Biochemist: A histidine stands at one end of this site, beside a run of small and hydrophobic side chains. It belongs to our target, a four-helix bundle copper-binding protein from Alphaproteobacteria.

The target sequence is MSAMNRRSALGLGAGALLTGPAFAANATTGHETHHKAAAASTGPKPWETHADLIKVLNHCVATSEACLQHCLDAMNMGDNSLYECSQRVRETKALCEATRTLANAGSLHFEAIAAVCNDSCKSCRSECEKHAGHHAICGTCADSCEDVIKQLEG

The starting minibinder is DDDDDEDYDKKQIKEFKIEAMLEVIGELADFVKDVLKNSSSKDGKKLAKRLKKVLKSMFKEVLDYVEDS

Folding the sequences together gives this model.
């Protein structure tokens, strides 16, 4: 512990000064006099609670948009094998955007939309994996869908 | 006095949540319409029906807010 303790790193500063006990005294003395205002200020915001999810949702929105554009370009060139992928990617993009909006808002409907988003991500991952060998952006999108699934189930 | 401040904060939070629901309804209504119109798959129609149910619940909350306002 301490060997490192020192520190460690931290520059803890050491430590000294790590006379933590002195600080503990602060916590005890404080503190009955200002209850209402202090209590009102506590608790994480919705975007803090969902921060990791929002990060993977942002990435999934970006990769699904790129993948959707690739699918459309390929179909315009005559490769209609990407039609189902294009549909799953479009669905997933919309649901990731909606889930992100409700997560930031702390909406009562977040969990219902997130459940639909999770199912969409599973379908999108499965479809995109079929094409990853010939279309690198499809593999990227499948990975992004998996990251969302892990956060929602996890 | 303090109660007035707390009422203001609650109204602002509620209005923000209503605005977020309106945004999602707008974004997903076109999506649901498109899937129901173009879907040839059982899975796509199933997804659209689940979304429709969620969107109806959200829209009801919006209407209740408007009625109370």
């Amino acid at each position: 512990m301490s060997a490192m303790n020192r520190r460690s790193a931290l520059g803890l500063g050491a430590g000294a000064l790590l006379t933590g006990p002195a600080f503990a005294a602060n916590a005890t003395t404080g503190h009955e006099t200002h209850h209402k205002a202090a209590a009102a200020s506590t608790g994480p915001k919705p975007w803090e609670t969902h921060a990791d999810l929002i990060k993977v949702l942002n990435h999934c929105v970006a990769t699904s948009e790129a993948c959707l554009q690739h699918c459309l370009d390929a179909m315009n060139m005559g490769d209609n094998s990407l039609y189902e992928c294009s549909q799953r990617v479009r669905e997933t993009k919309a649901l990731c955007e909606a889930t992100r909006t409700l997560a930031n808002a702390g909406s009562l409907h977040f969990e219902a939309i997130a459940a639909v988003c999770n199912d969409s991500c599973k379908s999108c991952r499965s479809e995109c994996e079929k094409h990853a060998g010939h279309h690198a952006i499809c593999g990227t999108c499948a990975d992004s869908c998996e990251d969302v699934i892990k956060q929602l189930e996890g | 006095d303090d109660d007035d401040d707390e009422d203001y904060d609650k109204k602002q939070i509620k209005e923000f949540k209503i605005e977020a629901m309106l945004e999602v309804i707008g974004e997903l209504a076109d999506f649901v319409k498109d899937v129901l119109k173009n879907s040839s798959s059982k899975d796509g129609k199933k997804l659209a029906k689940r979304l429709k149910k969620v969107l109806k619940s959200m829209f009801k909350e919006v209407l209740d807010y408007v009625e109370d306002s």

How do they meet?

Structural biologist: Two binder helices lie along the target, from that histidine, His109, across Leu102, Ala98 and Val116 to a charged end with Arg88, Arg90, Glu91 and Asp119. Every structure and outcome here is a model's prediction, plausible but untested.

Biochemist: The first variant combines F16V, V24L and V54Y. Binder Phe16 touches target Ala105, Val24 sits against Ala98, Thr101 and Leu102, and Val54 against Ala112 and Ile113. Upgrade or downgrade?

Structural biologist: A large predicted downgrade, with no reliable binding arrangement. Enlarging two interface valines may overcrowd the contact, but the three effects can't be separated. The starting design remains the baseline.

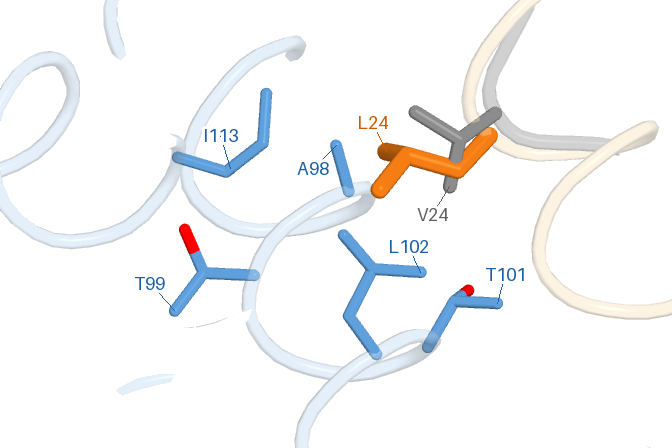
V24L is overlaid near target Ala98, Thr101 and Leu102, with the old side chain gray, the new one orange and the target's residues blue. Throughout, dashed lines are the polar contacts of just the one model drawn; the text goes by what most predictions agree on, which may be fewer bonds.

Biochemist: F31V replaces a ring that rests on target Glu91 and Ala94. Is affinity likely to rise or fall?

Structural biologist: It probably holds, and the baseline stays. Valine keeps Glu91 but loses Ala94, and as the binder shifts, its Leu51 leaves target Leu95. The ring seems dispensable.

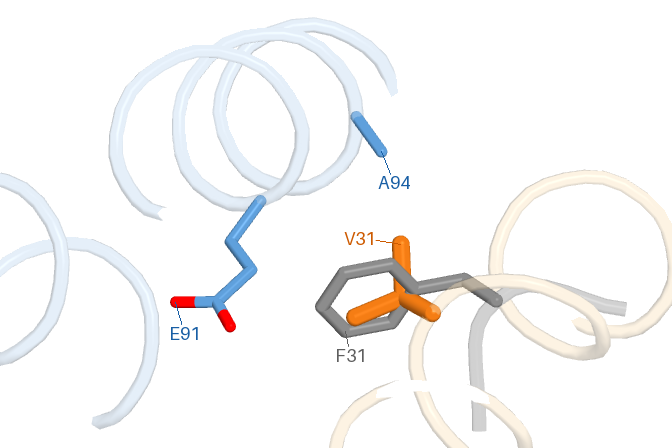
F31V is shown with target Glu91 and Ala94.

Biochemist: Now K10E, L47R and V54I together. Binder Lys10 has no lasting contact, Leu47 touches target Val116, and Val54 meets Ala112 and Ile113. Gain, loss or neutral?

Structural biologist: A large predicted gain, and all three enter the baseline. The binder repositions, and its Arg47 lies along target Val116 and Ser120 while forming salt bridges with Glu91 and Asp119, despite the like charge of Arg88 nearby. Ile54 keeps the valine's partners, and Glu10 makes no stable contact. Arginine's long stem and positive tip suit a hydrophobic patch bordered by acids, though no single substitution can be given the credit.

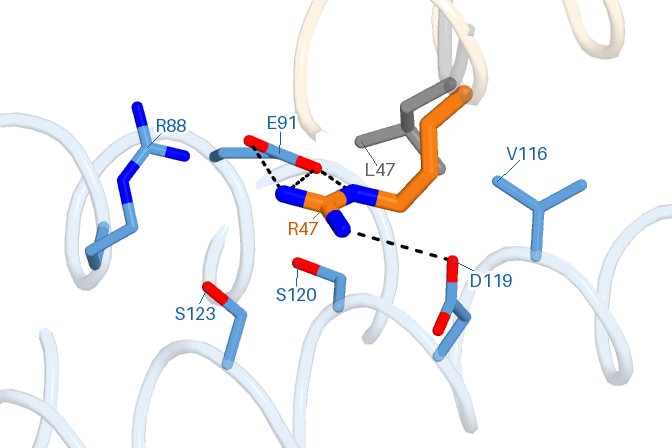
L47R is overlaid among target Arg88, Glu91, Val116, Asp119, Ser120 and Ser123.

Biochemist: Binder Asp43 only grazes target Ser123. What's the likely effect of D43M?

Structural biologist: Likely no real change, so it isn't kept. Methionine grazes the same serine. Binder Arg47 picks up a hydrogen bond to Ser123 as the complex adjusts, without evident benefit.

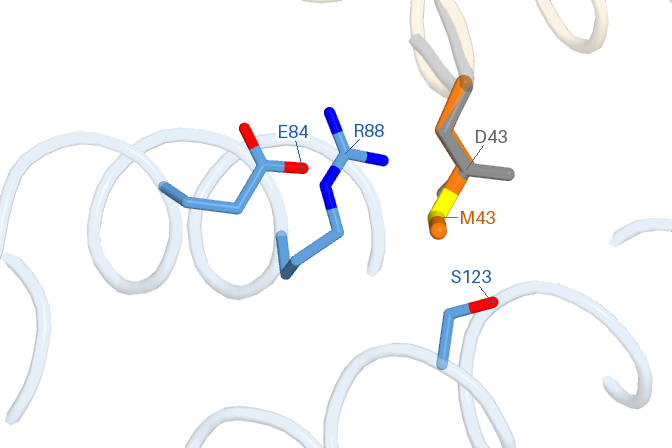
D43M is overlaid near target Glu84, Arg88 and Ser123.

Biochemist: E19K reverses the charge of a binder glutamate with no regular partner on the target. True or false: this variant binds less well than the baseline?

Structural biologist: False; it's predicted to bind about as well, and Glu19 stays. Lysine finds no partner either, which probably explains the indifference to charge.

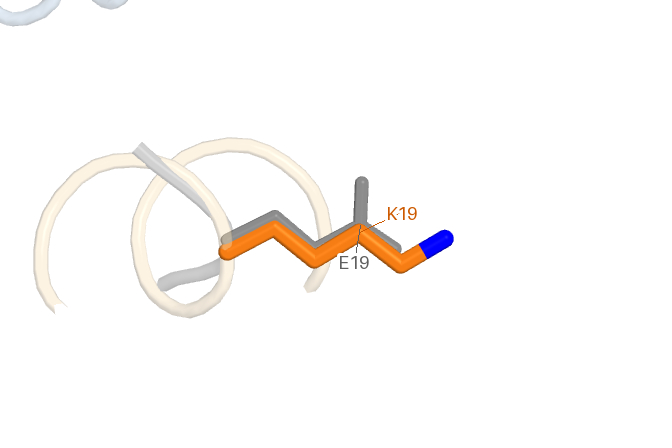
E19K is overlaid, with no target residue close enough to be drawn.

Biochemist: Binder Met58 lies against target His109. Is M58L an upgrade or a downgrade?

Structural biologist: A predicted downgrade, so methionine stays. Leucine still touches His109, although the binder moves, and the contacts alone don't explain the loss. Perhaps a flexible, unbranched chain fits against the ring better.

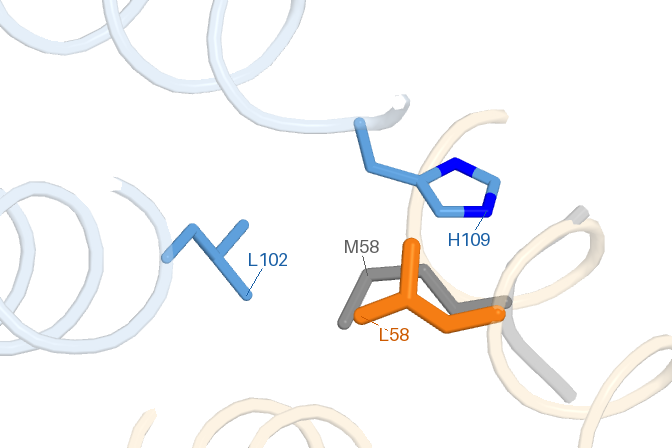
M58L is shown with target Leu102 and His109.

Biochemist: Binder Gly44 makes no consistent contact. Would G44S gain or lose affinity?

Structural biologist: It's likely to gain, and Ser44 joins the baseline. With some repositioning, the serine hydrogen-bonds to target Arg88 and Glu91. A hydroxyl can both accept and donate, which plausibly suits this pair of opposite charges.

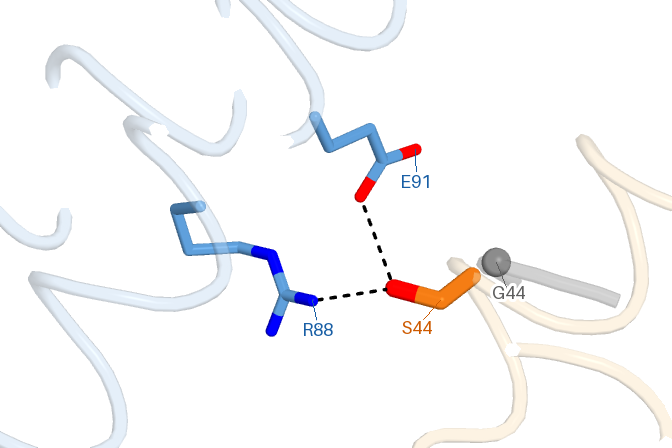
G44S is shown with target Arg88 and Glu91.

Biochemist: Next is F16V alone. In the present baseline, binder Phe16 has no steady hold on the target. How would you label it?

Structural biologist: Neutral in the prediction, and not adopted. Valine touches Arg6, near the target's amino terminus, to no apparent advantage. That makes the substitutions at 24 and 54 the likelier culprits in the first variant.

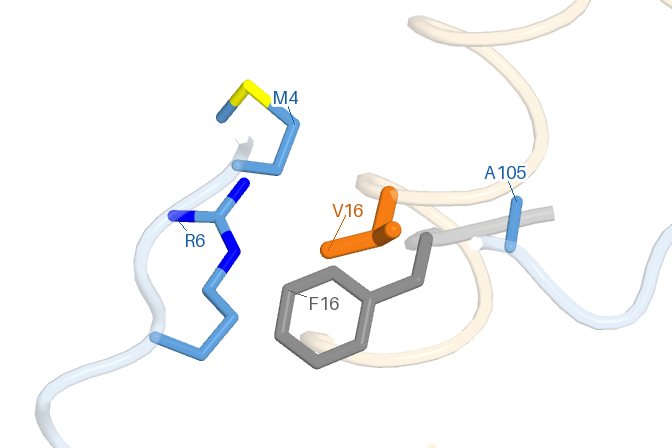
F16V is shown with target Met4, Arg6 and Ala105.

Biochemist: Binder Ala20 just brushes target Thr101, Leu102 and Ala105. What should we expect from A20M?

Structural biologist: Likely a loss in binding, so alanine stays. Methionine does settle against Thr101 and Ala105, but the binder shifts. Its Lys17 loses a hydrogen bond to the backbone of target Gly106, and its Asp43 approaches the like charge of target Asp119. The extra bulk may disturb the fit of the whole binder.

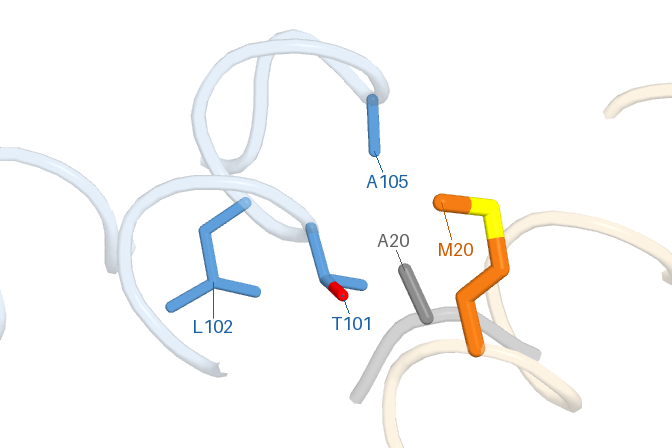
A20M is shown with target Thr101, Leu102 and Ala105.

Biochemist: S57A removes the hydroxyl from a binder serine that skims target His109. Is it true that binding weakens?

Structural biologist: No, predicted binding holds, and the baseline is unchanged. Alanine skims the histidine too, while binder Met58 slips off target Ile113. The hydroxyl apparently contributes little.

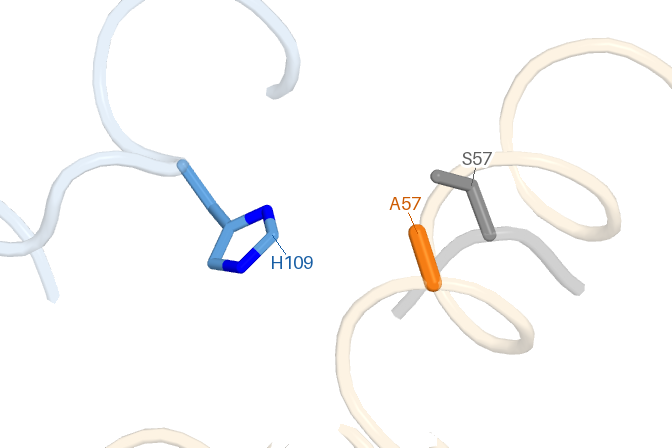
S57A is shown beside target His109.

Biochemist: Binder Asp7 has no persistent target contact. Is D7T a step up or down?

Structural biologist: Neither; the model gives a sideways move, and Asp7 stays. Threonine doesn't engage the target either, so this position probably matters little.

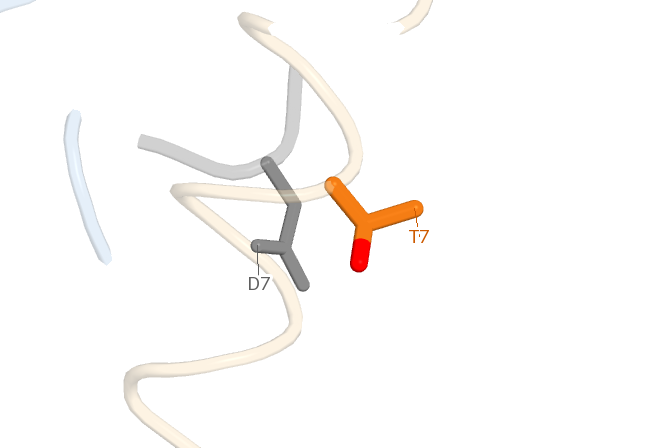
D7T is overlaid, with no target residue within drawing range.

Biochemist: Binder Phe31 now rests only on target Glu91. How do you assess affinity with F31L?

Structural biologist: Likely a gain, and Leu31 goes into the baseline. Leucine keeps the Glu91 contact, and a shift brings binder Val35 against that glutamate too. Binder Arg47 stops packing against Glu91 but retains the salt bridge and adds a hydrogen bond to target Ser123. Leucine may seat the helix better than a bulky ring. Valine gave no such benefit, though it is shorter and was in a different background.

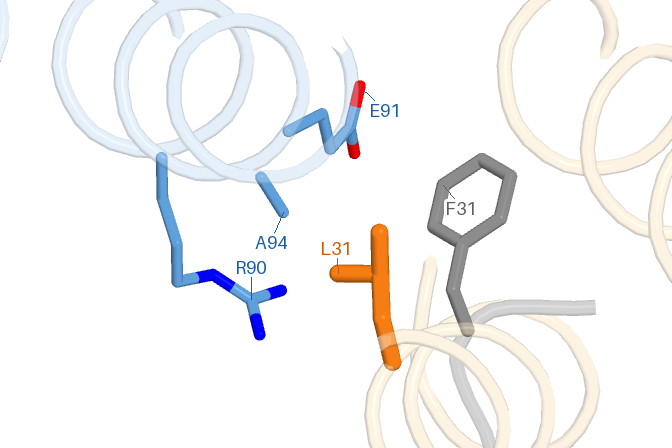
F31L is shown with target Arg90, Glu91 and Ala94.

Biochemist: Binder Leu51 nestles against target Leu95 and Val116. Is L51K a gain, a loss or neutral?

Structural biologist: A large predicted loss, so leucine stays. Lysine keeps Val116 and forms a salt bridge with Glu91, but gives up Leu95. The first helix moves as well: binder Leu28 trades target Ala94 and Ala98 for Ile113, binder Leu31 picks up Ala94 and Leu95, and binder Lys17 loses its bond to Gly106. The salt bridge probably can't repay the cost of putting a charge into the hydrophobic core.

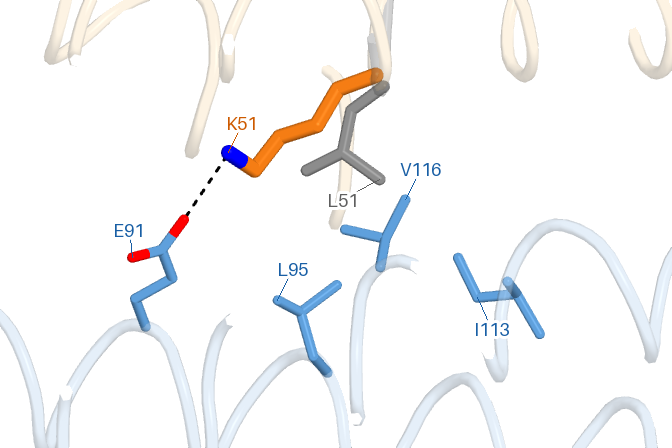
L51K is shown with target Glu91, Leu95, Ile113 and Val116.

Biochemist: Take Q12V, L31R and E61L together. Binder Gln12 has no fixed partner, Leu31 touches target Glu91, and Glu61 hydrogen-bonds to target His109. What's the likely effect?

Structural biologist: Likely a large loss in binding, and none is kept. The model finds no convincing complex. Leu61 can't make the glutamate's hydrogen bond, and Arg31 might crowd the interface or be repelled by target Arg90, but either explanation is conjecture.

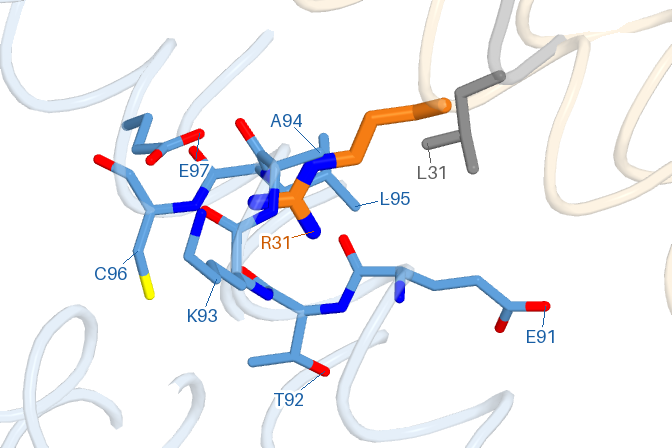
L31R is overlaid near target Glu91, Ala94 and Leu95.

Biochemist: Now F16V, S41H and S57A. In this baseline, binder Phe16 touches target Ala105, Ser41 in the loop grazes Arg88, and Ser57 grazes His109. True or false: the combination binds less well?

Structural biologist: False; it's expected to bind about equally, and the baseline stands. Val16 has no stable contact, His41 leans on Arg88, and Ala57 still grazes His109. These look like tolerant edge positions, consistent with F16V and S57A individually.

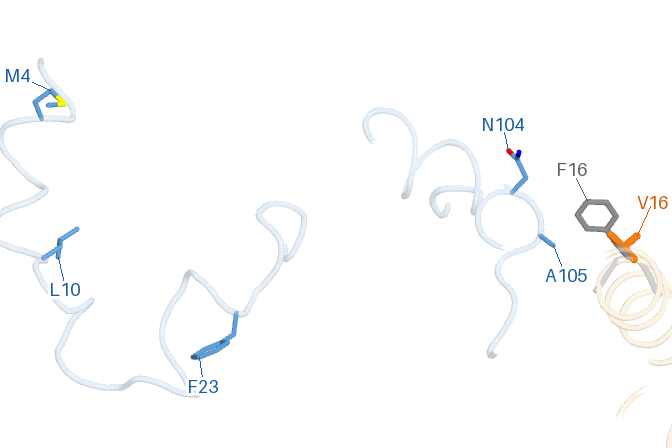
F16V is shown with target Met4, Leu10, Phe23, Asn104 and Ala105.

Biochemist: Consider F16Y, E27H and R47E. Binder Phe16 touches target Ala105, and Glu27 has no steady partner. Arg47 forms a salt bridge with target Glu91, hydrogen-bonds to Ser123 and lies along Val116, Asp119 and Ser120, close to Arg88. Upgrade or downgrade?

Structural biologist: A predicted downgrade, so the baseline stays. Tyr16 loses Ala105, and Glu47 retains only Val116. His27 touches target Ala94 and hydrogen-bonds to Glu97, while binder Glu23 bonds to Thr101 and binder Leu28 reaches Leu95. Placing an acid between target Glu91 and Asp119 plausibly outweighs those additions, though R47E isn't isolated here.

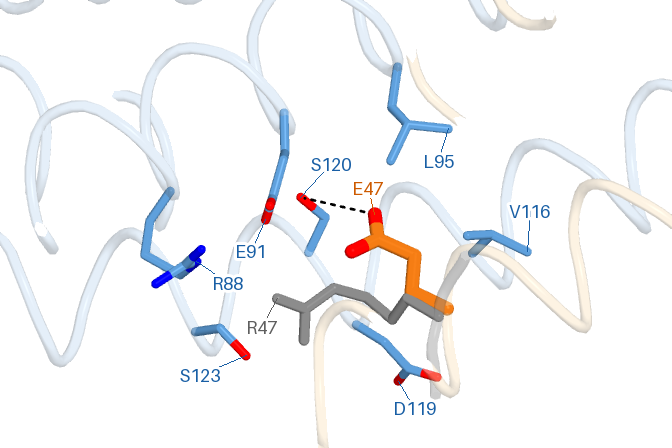
R47E is shown among target Arg88, Glu91, Val116, Asp119, Ser120 and Ser123.

Biochemist: Which design is best overall?

Structural biologist: The one carrying K10E, F31L, G44S, L47R and V54I. It is predicted to bind far better than the start, with a confidently modelled interface.

Its sequence is DDDDDEDYDEKQIKEFKIEAMLEVIGELADLVKDVLKNSSSKDSKKRAKRLKKILKSMFKEVLDYVEDS

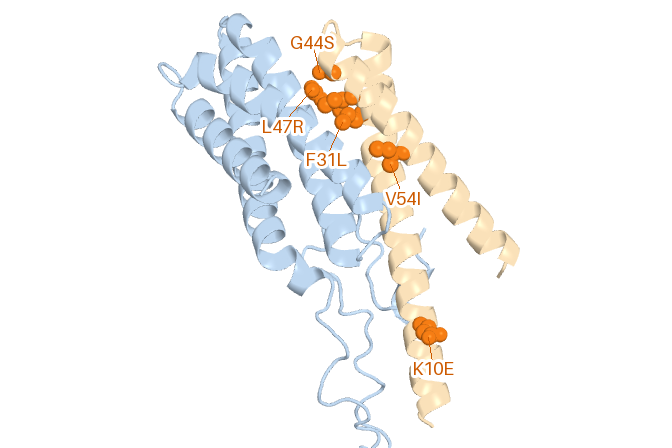
The final complex has the target in pale blue, the binder in pale orange and the side chains that differ from the start as orange spheres.

Biochemist: So what does this target want from a binder?

Structural biologist: The predictions favor a hydrophobic core of modestly sized side chains: binder Val24, Leu28, Leu51 and Ile54 over target Ala94, Leu95, Ala98, Leu102, Ile113 and Val116. At target His109, they prefer methionine to leucine at binder position 58, with Glu61 supplying a hydrogen bond and Lys17 holding the nearby Gly106 backbone.

At the charged end, they favor leucine at binder position 31 against target Glu91, serine at 44 linking Arg88 and Glu91, and probably arginine at 47. Binder Asp34 and Arg50 add salt bridges to target Arg90 and Asp119.

They argue against lysine at binder position 51 and bulk at 20. Less certainly, since the evidence comes from combinations, they disfavor an acid at 47, leucine at 24 with tyrosine at 54, and arginine at 31 with leucine at 61. A new contact seems to help only when the rest of the interface stays well seated.